Biochemist: The target is a NADAR family protein from Alteromonas: MGEGIEEIRFYRANEKPYGAFSNLSRWPVIFEGIEYPTAEHAYQAGKARKPAVRDWILSAPSPSLVAMAAHGLYYWDIVPGWSKNKFTRMKHILIAKYTQHPELRALLDSTGDARLVESATVDNEVNRTWGEVNGKGKNMLGVLLMEVREELRQDAQSEKKRA

The starting nanobody is: QVQLVESGGGLVQAGGSLRLSCAASGRTSSIFTVGWFRQAPGKERDIVAAIWISNGVPYYADSVKGRFTISRDNAKNTVYLQMNSLKPEDTAVYYCNAKLRGDGGYDAADSWGQGTQVTVSS

Structure prediction before any mutation:
Amino acid sequence: MGEGIEEIRFYRANEKPYGAFSNLSRWPVIFEGIEYPTAEHAYQAGKARKPAVRDWILSAPSPSLVAMAAHGLYYWDIVPGWSKNKFTRMKHILIAKYTQHPELRALLDSTGDARLVESATVDNEVNRTWGEVNGKGKNMLGVLLMEVREELRQDAQSEKKRA
Amino acid sequence: QVQLVESGGGLVQAGGSLRLSCAASGRTSSIFTVGWFRQAPGKERDIVAAIWISNGVPYYADSVKGRFTISRDNAKNTVYLQMNSLKPEDTAVYYCNAKLRGDGGYDAADSWGQGTQVTVSS
């Protein structure tokens, strides 16, 4: 019953119910054959060139520290083309997250056609890319979540037609 | 603000040992990782070792693995780099770096020490 809600804003992973849309929310995800504690772990695992650097970043004590350490990587430690390929990687991880957790799939579907917005508070390039700050930004996490929402609805309709 | 002071550098013969210290002061509770970097003349600054402050898990560059050990003493807000079996190619200025939690987003701030010279003679 998400009809009539035009926009849903989320940010902190502990907010209910939509904090689950945060990549830092503790929903394990299997991606490329590896189980990660959160979508953030799965995402950042693709950033470092060297496996030892990746493994150390993933050994961080929290998902937010994984993100902070990976953001601080020097250019020569980052996989070539990361700045363009990261959005495709994030989308594939989100598909895995919302496919693997029926509760999350139901929550995402329940948002109807509402615009989904990661509403960050600190104005920096990362937050303007993945979300909005004071109504400004690309909101790429929200954009990808809405794409995944539609794709999972289409899959559900195909499954019903075959039944 | 966080200030970092390195000590323990110097001249040592190949095969010898040195222990570097990085003492942190100020808002040290915001530090989540400390690393040692080095820069030889004409080269880029390279990571040598790093450690997560809360869980102690270390990282080592391949060139120093098995010879160098990073450790922490959280009560003293100090990180150490024990350098054993030193080689002339370890000659560099060694810098301590602390990564600090930001006020939101996923940015981490850096604090750097002034550096300490390590010279390994043949």

Structural biologist: The structures and binding outcomes here are all predictions, with no measurements behind them.

Biochemist: Numbering each chain sequentially, what does G104R in the binder's CDR3 do?

Structural biologist: G104 only grazes target Y11 and V122. The variant comes out about level in the prediction, so the starting design remains the reference. The arginine lies against target T121 and V122, and framework I47 meets target W76, but binder R101 leaves target L65. The gains and loss may cancel.

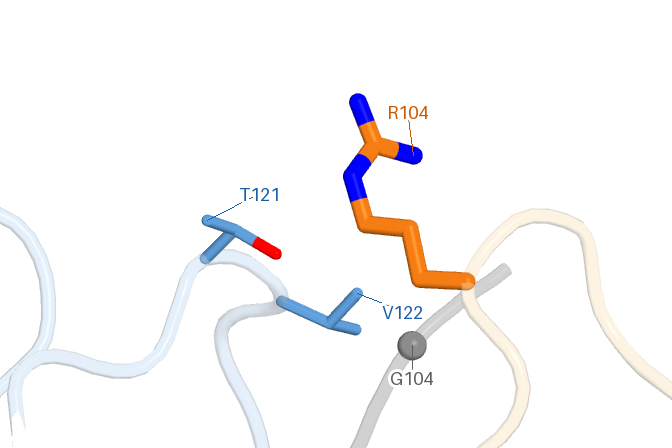
G104R near target T121 and V122, with the old side chain gray, the new one orange and target residues blue. The close-ups each come from a single predicted structure, whose polar contacts are dashed; the description keeps to bonds found in a majority of the models.

Biochemist: What about A108Y, also in CDR3?

Structural biologist: A108 just brushes target M68. This variant is a better predicted binder and becomes the reference. The tyrosine touches target H71 and G72 only lightly. Elsewhere, binder I47, K99 and D107 gain contacts with target W76, L73 and V122, respectively, while some packing against target Y74, L65 and N124 is lost. The ring may help by shifting how the binder sits, since its own contacts explain little.

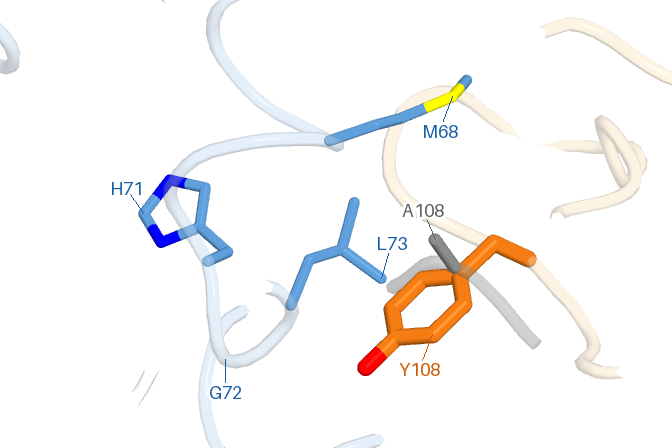
A108Y beside target M68, H71, G72 and L73.

Biochemist: How does T33I/W52K/S54I fare?

Structural biologist: T33 in CDR1 grazes target W56, and S54 in CDR2 grazes target P61. Binder W52, also in CDR2, nestles among target W56, I57, S59, A60, P61 and A69, hydrogen bonding to S59 and the W56 backbone. The variant is expected to be a far weaker binder than the reference. No reliable binding arrangement emerges. Trading a well-embedded ring for a flexible, charged chain is the likeliest cause, though the other replacements may contribute.

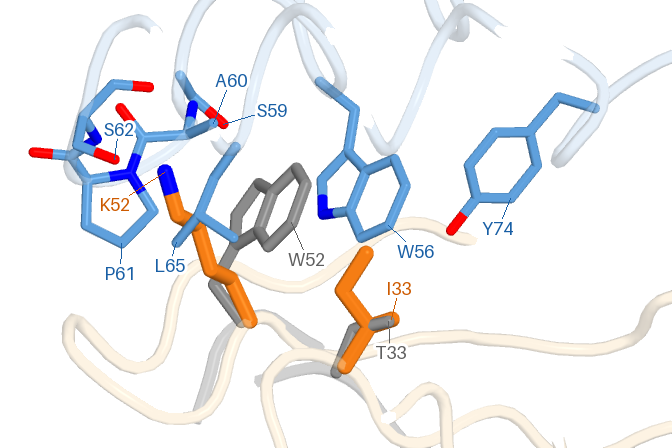
W52K and T33I laid onto the reference pose, near target W56, S59, P61 and Y74.

Biochemist: And R101F/Y108A in CDR3?

Structural biologist: R101 rests against target L65 and M68, while Y108 skims target H71 and G72. This pair comes out behind in the prediction. Phenylalanine keeps the arginine's partners, but A108 has no persistent contact, and binder D107 leaves target V122. Undoing the helpful tyrosine could account for the decline, so the effect of R101F is unclear.

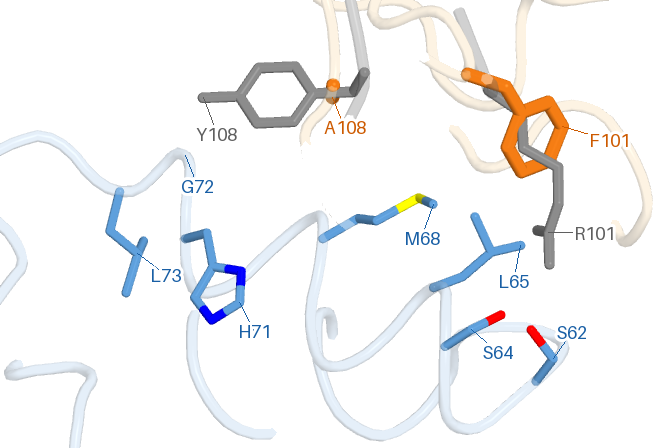
R101F/Y108A with target L65, M68, H71 and G72.

Biochemist: What happens with G104S/D107G/Y108E?

Structural biologist: In this stretch of CDR3, D107 leans on target V122. G104 lightly touches target Y11 and V122, as Y108 does H71 and G72. The result is a poorer predicted binder. S104 finds no lasting partner, G107 grazes target M68, and E108 lies against that methionine. Binder K99 and Y106 lose target L73 and A67. Removing the aspartate and the ring plausibly loosens the loop's fit, but their effects cannot be separated here.

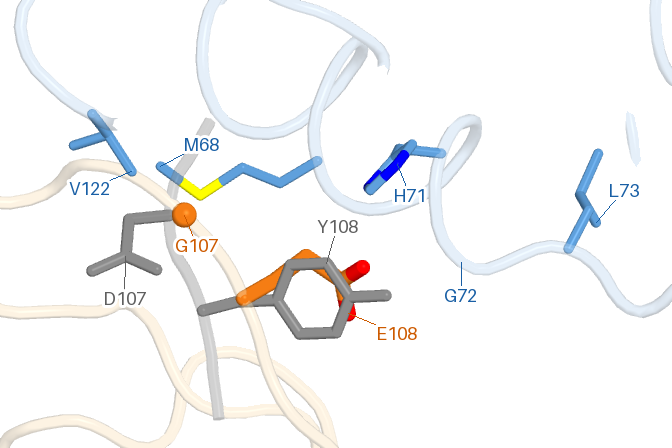
Y108E and D107G near target M68, H71, G72 and V122.

Biochemist: Where does W52F/Y106I/Y108A land?

Structural biologist: Binder W52 has its hydrogen-bonded niche around target W56 and S59, Y106 in CDR3 contacts target L24 and A67, and Y108 brushes target H71 and G72. The variant is expected to be a weaker binder. F52 retains target W56, S59, A60 and A69, but loses I57, P61 and the hydrogen bonds. I106 contacts target A67 and V126, and A108 grazes M68 and H71. Phenylalanine, smaller and lacking the indole NH, seems only a partial substitute, although losing either tyrosine could also matter.

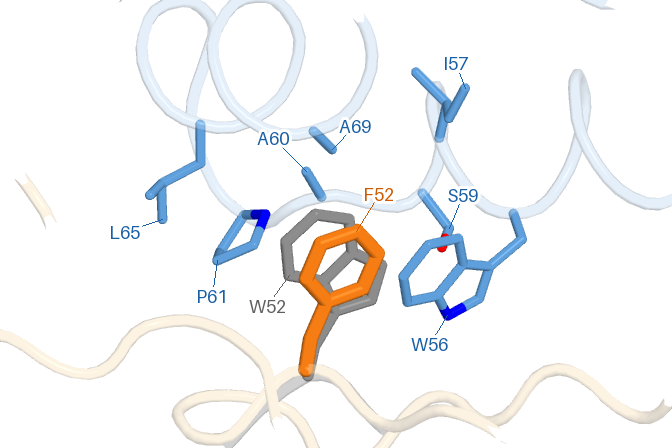
W52F among target W56, I57, S59, A60, P61 and A69.

Biochemist: What of F32Y/W52R/Y108V?

Structural biologist: F32 in CDR1 sits against target L65 and M68, and binder W52 and Y108 have the contacts just described. This variant comes out far behind in the prediction, with no dependable placement on the target. As with lysine, a charge at position 52 probably suits that largely nonpolar niche poorly, but it is not tested alone.

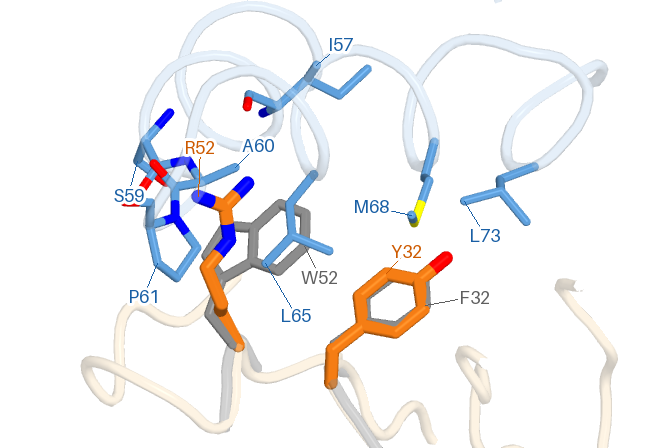
W52R and F32Y laid onto the reference pose, near target I57, S59, L65 and M68.

Biochemist: How about A50L/K99Y/G105V?

Structural biologist: A50 in CDR2 contacts target W56. In CDR3, K99 rests on target L73 and G105 skims target Y11. The variant is expected to be a stronger binder, and these replacements join A108Y in the reference. L50 stays against target W56, while Y99 contacts target G72 and L73 and hydrogen bonds to the G72 backbone. V105 fits against target Y11 and L24, its own backbone hydrogen bonding to Y11. Fuller nonpolar packing and the added bonds may both help, with no single replacement earning the credit.

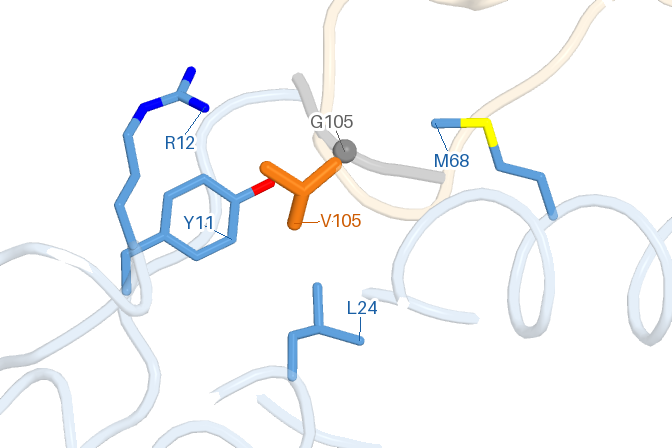
G105V beside target Y11, R12, L24 and M68.

Biochemist: What does F32H/L50K/N55K give?

Structural biologist: Binder F32 covers target L65 and M68, L50 meets target W56, and N55 in CDR2 hydrogen bonds to the target S59 backbone. It gives a far poorer predicted binder, whose position on the target is too uncertain to describe. My inference is that polar or charged groups are costly against those hydrophobic surfaces, because they shed water without finding replacement partners.

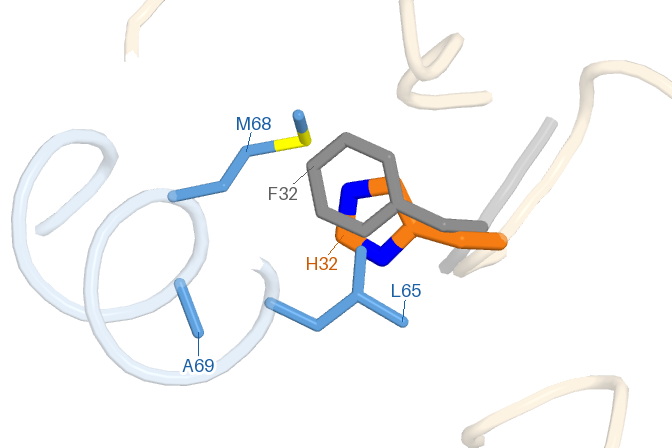
F32H near target L65, M68 and A69.

Biochemist: And Y59Q/Y99L/D103S?

Structural biologist: Y59 in CDR2 spans target A52, V53 and W56. In CDR3, Y99 engages target G72 and L73, and D103 grazes target R12. The prediction puts this variant far behind the reference. Q59 loses target V53, L99 merely brushes target A69, and S103 lightly touches target R12 and V122. Framework R45 and D46 pick up target W76 and K50, the latter through a salt bridge, suggesting a shifted fit. Lost aromatic packing may be responsible, though neither tyrosine's part is isolated.

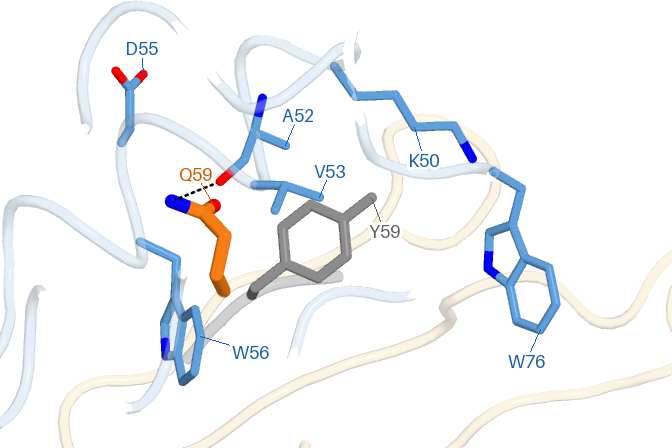
Y59Q with target A52, V53 and W56.

Biochemist: What comes of Y99K/V105E?

Structural biologist: Binder Y99 has its bond to the target G72 backbone and its contact with L73, and V105 sits against target Y11 and L24. The pair comes out ahead in the prediction and is the new reference. E105 keeps the valine's partners and backbone hydrogen bond, and adds packing and a salt bridge with target R12. The restored K99 only skims target G72, while framework E44 reaches target Y75 and W76. Charge pairing with R12 is an attractive explanation, though both positions change together. Tyrosine at 99 appears dispensable in this setting.

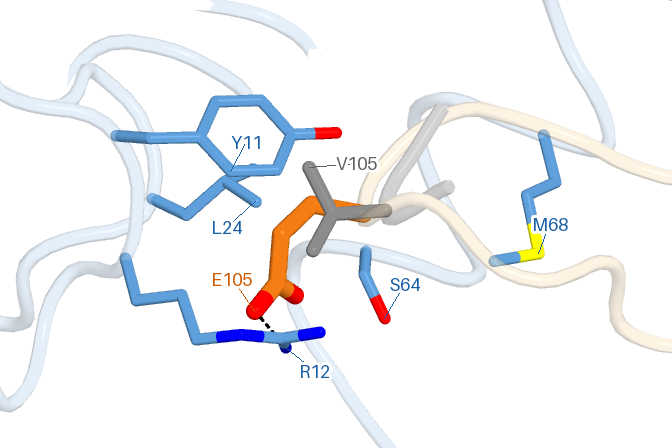
V105E beside target Y11, R12 and L24.

Biochemist: How does D103G/G104Y/Y108K compare?

Structural biologist: D103 lightly touches target R12 and V122, and G104 grazes target Y11, M68, T121 and V122. Binder Y108 by now lies squarely against target M68, H71 and G72. This is expected to be a much weaker binder. G103 makes no consistent contact, K108 loses target G72, and Y104 presses against target R12 and V122. Binder E105 loses its salt bridge and its packing with target Y11 and R12. The new ring may displace the glutamate, and removing Y108 may add to the cost.

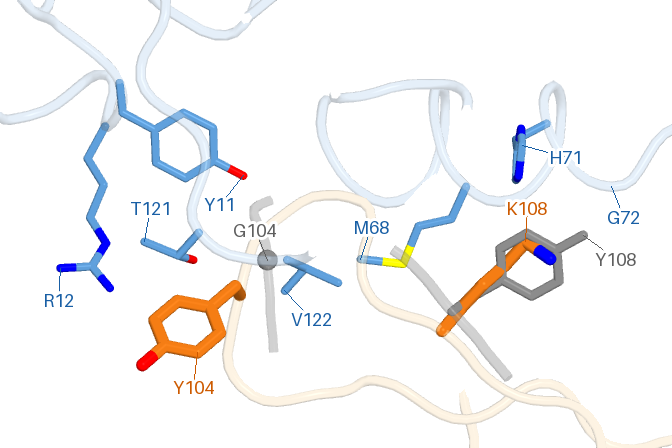
G104Y and Y108K near target R12, M68, H71 and V122.

Biochemist: What does I51A do in CDR2?

Structural biologist: I51 has only a glancing contact with target W56. Predicted binding is essentially unchanged, and the reference keeps isoleucine. Alanine touches W56 just as lightly, which may explain the tolerance. Hydrogen bonds from binder N55 and V57 to target S59 and W56 disappear, so they seem not to be decisive.

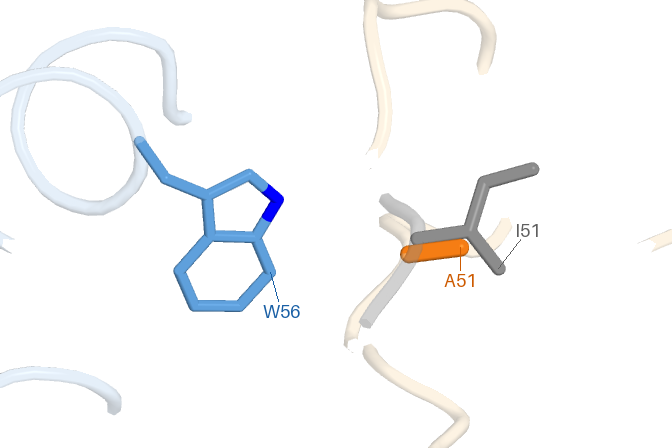
I51A next to target W56.

Biochemist: And D107T in CDR3?

Structural biologist: D107 rests on target V122 and hydrogen bonds to target N124 and N127. Threonine makes this a poorer predicted binder. It keeps V122 but not those bonds. Nearby, binder E105 loses packing with target R12, and Y106 loses target Y11 and E118. The carboxylate, a good acceptor for asparagine amides, probably helps hold this part of the loop in place.

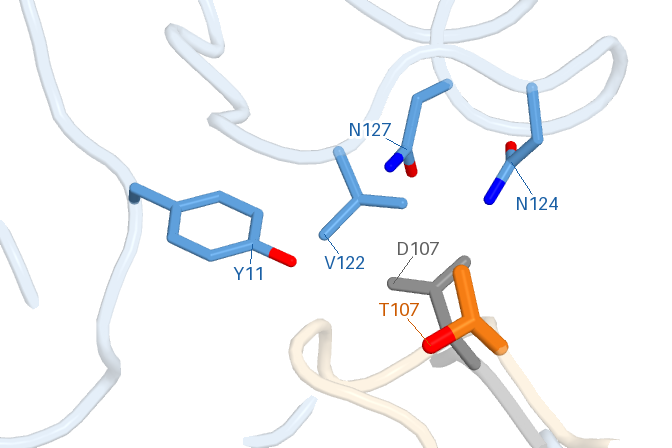
D107T with target Y11, V122, N124 and N127.

Biochemist: What about its neighbor, Y106W?

Structural biologist: Y106 fits against target Y11, L24 and A67 and hydrogen bonds to target E118. The variant comes out behind the reference in the prediction. Tryptophan keeps A67 but otherwise turns to target H71 and V126, with a hydrogen bond to N127. Binder E44 loses target Y75 and W76, and E105 loses packing with target R12. The larger ring apparently cannot reproduce tyrosine's fit or its bond to E118.

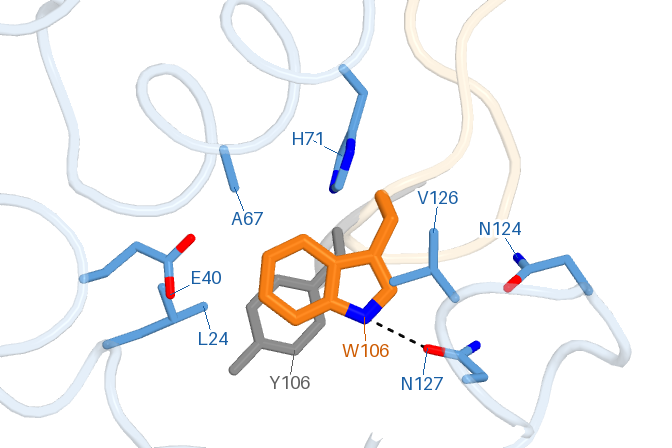
Y106W among target L24, A67, H71, V126 and N127.

Biochemist: Which design is best overall?

Structural biologist: The one carrying A50L/G105E/A108Y, a far better predicted binder than the start, with a confidently modelled interface: QVQLVESGGGLVQAGGSLRLSCAASGRTSSIFTVGWFRQAPGKERDIVALIWISNGVPYYADSVKGRFTISRDNAKNTVYLQMNSLKPEDTAVYYCNAKLRGDGEYDYADSWGQGTQVTVSS

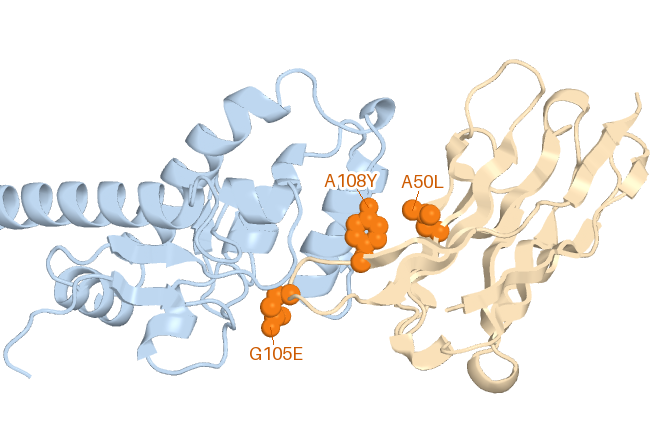
The final complex, with the target pale blue, the binder pale orange and side chains that differ from the start as orange spheres.

Biochemist: So what does this target want from a binder?

Structural biologist: The predictions favor aromatic and nonpolar side chains over the target's helical surface. Binder W52 fills the niche around target W56 and S59, L50 and Y59 also meet W56, and F32 covers target L65 and M68. Support for these comes from contacts and combined replacements.

In CDR3, they favor glutamate at 105 facing target R12, tyrosine at 106 reaching L24 and E118, aspartate at 107 bonding to N124 and N127, and tyrosine at 108 against M68, H71 and G72. Single replacements support the choices at 106, 107 and 108.

They disfavor combinations that put positive charge at binder 50 or 52, make 32 or 59 more polar, or disturb the E105 salt bridge, and they disfavor tryptophan at 106 and threonine at 107. Alanine at 51 and arginine at 104 are tolerated without predicted benefit.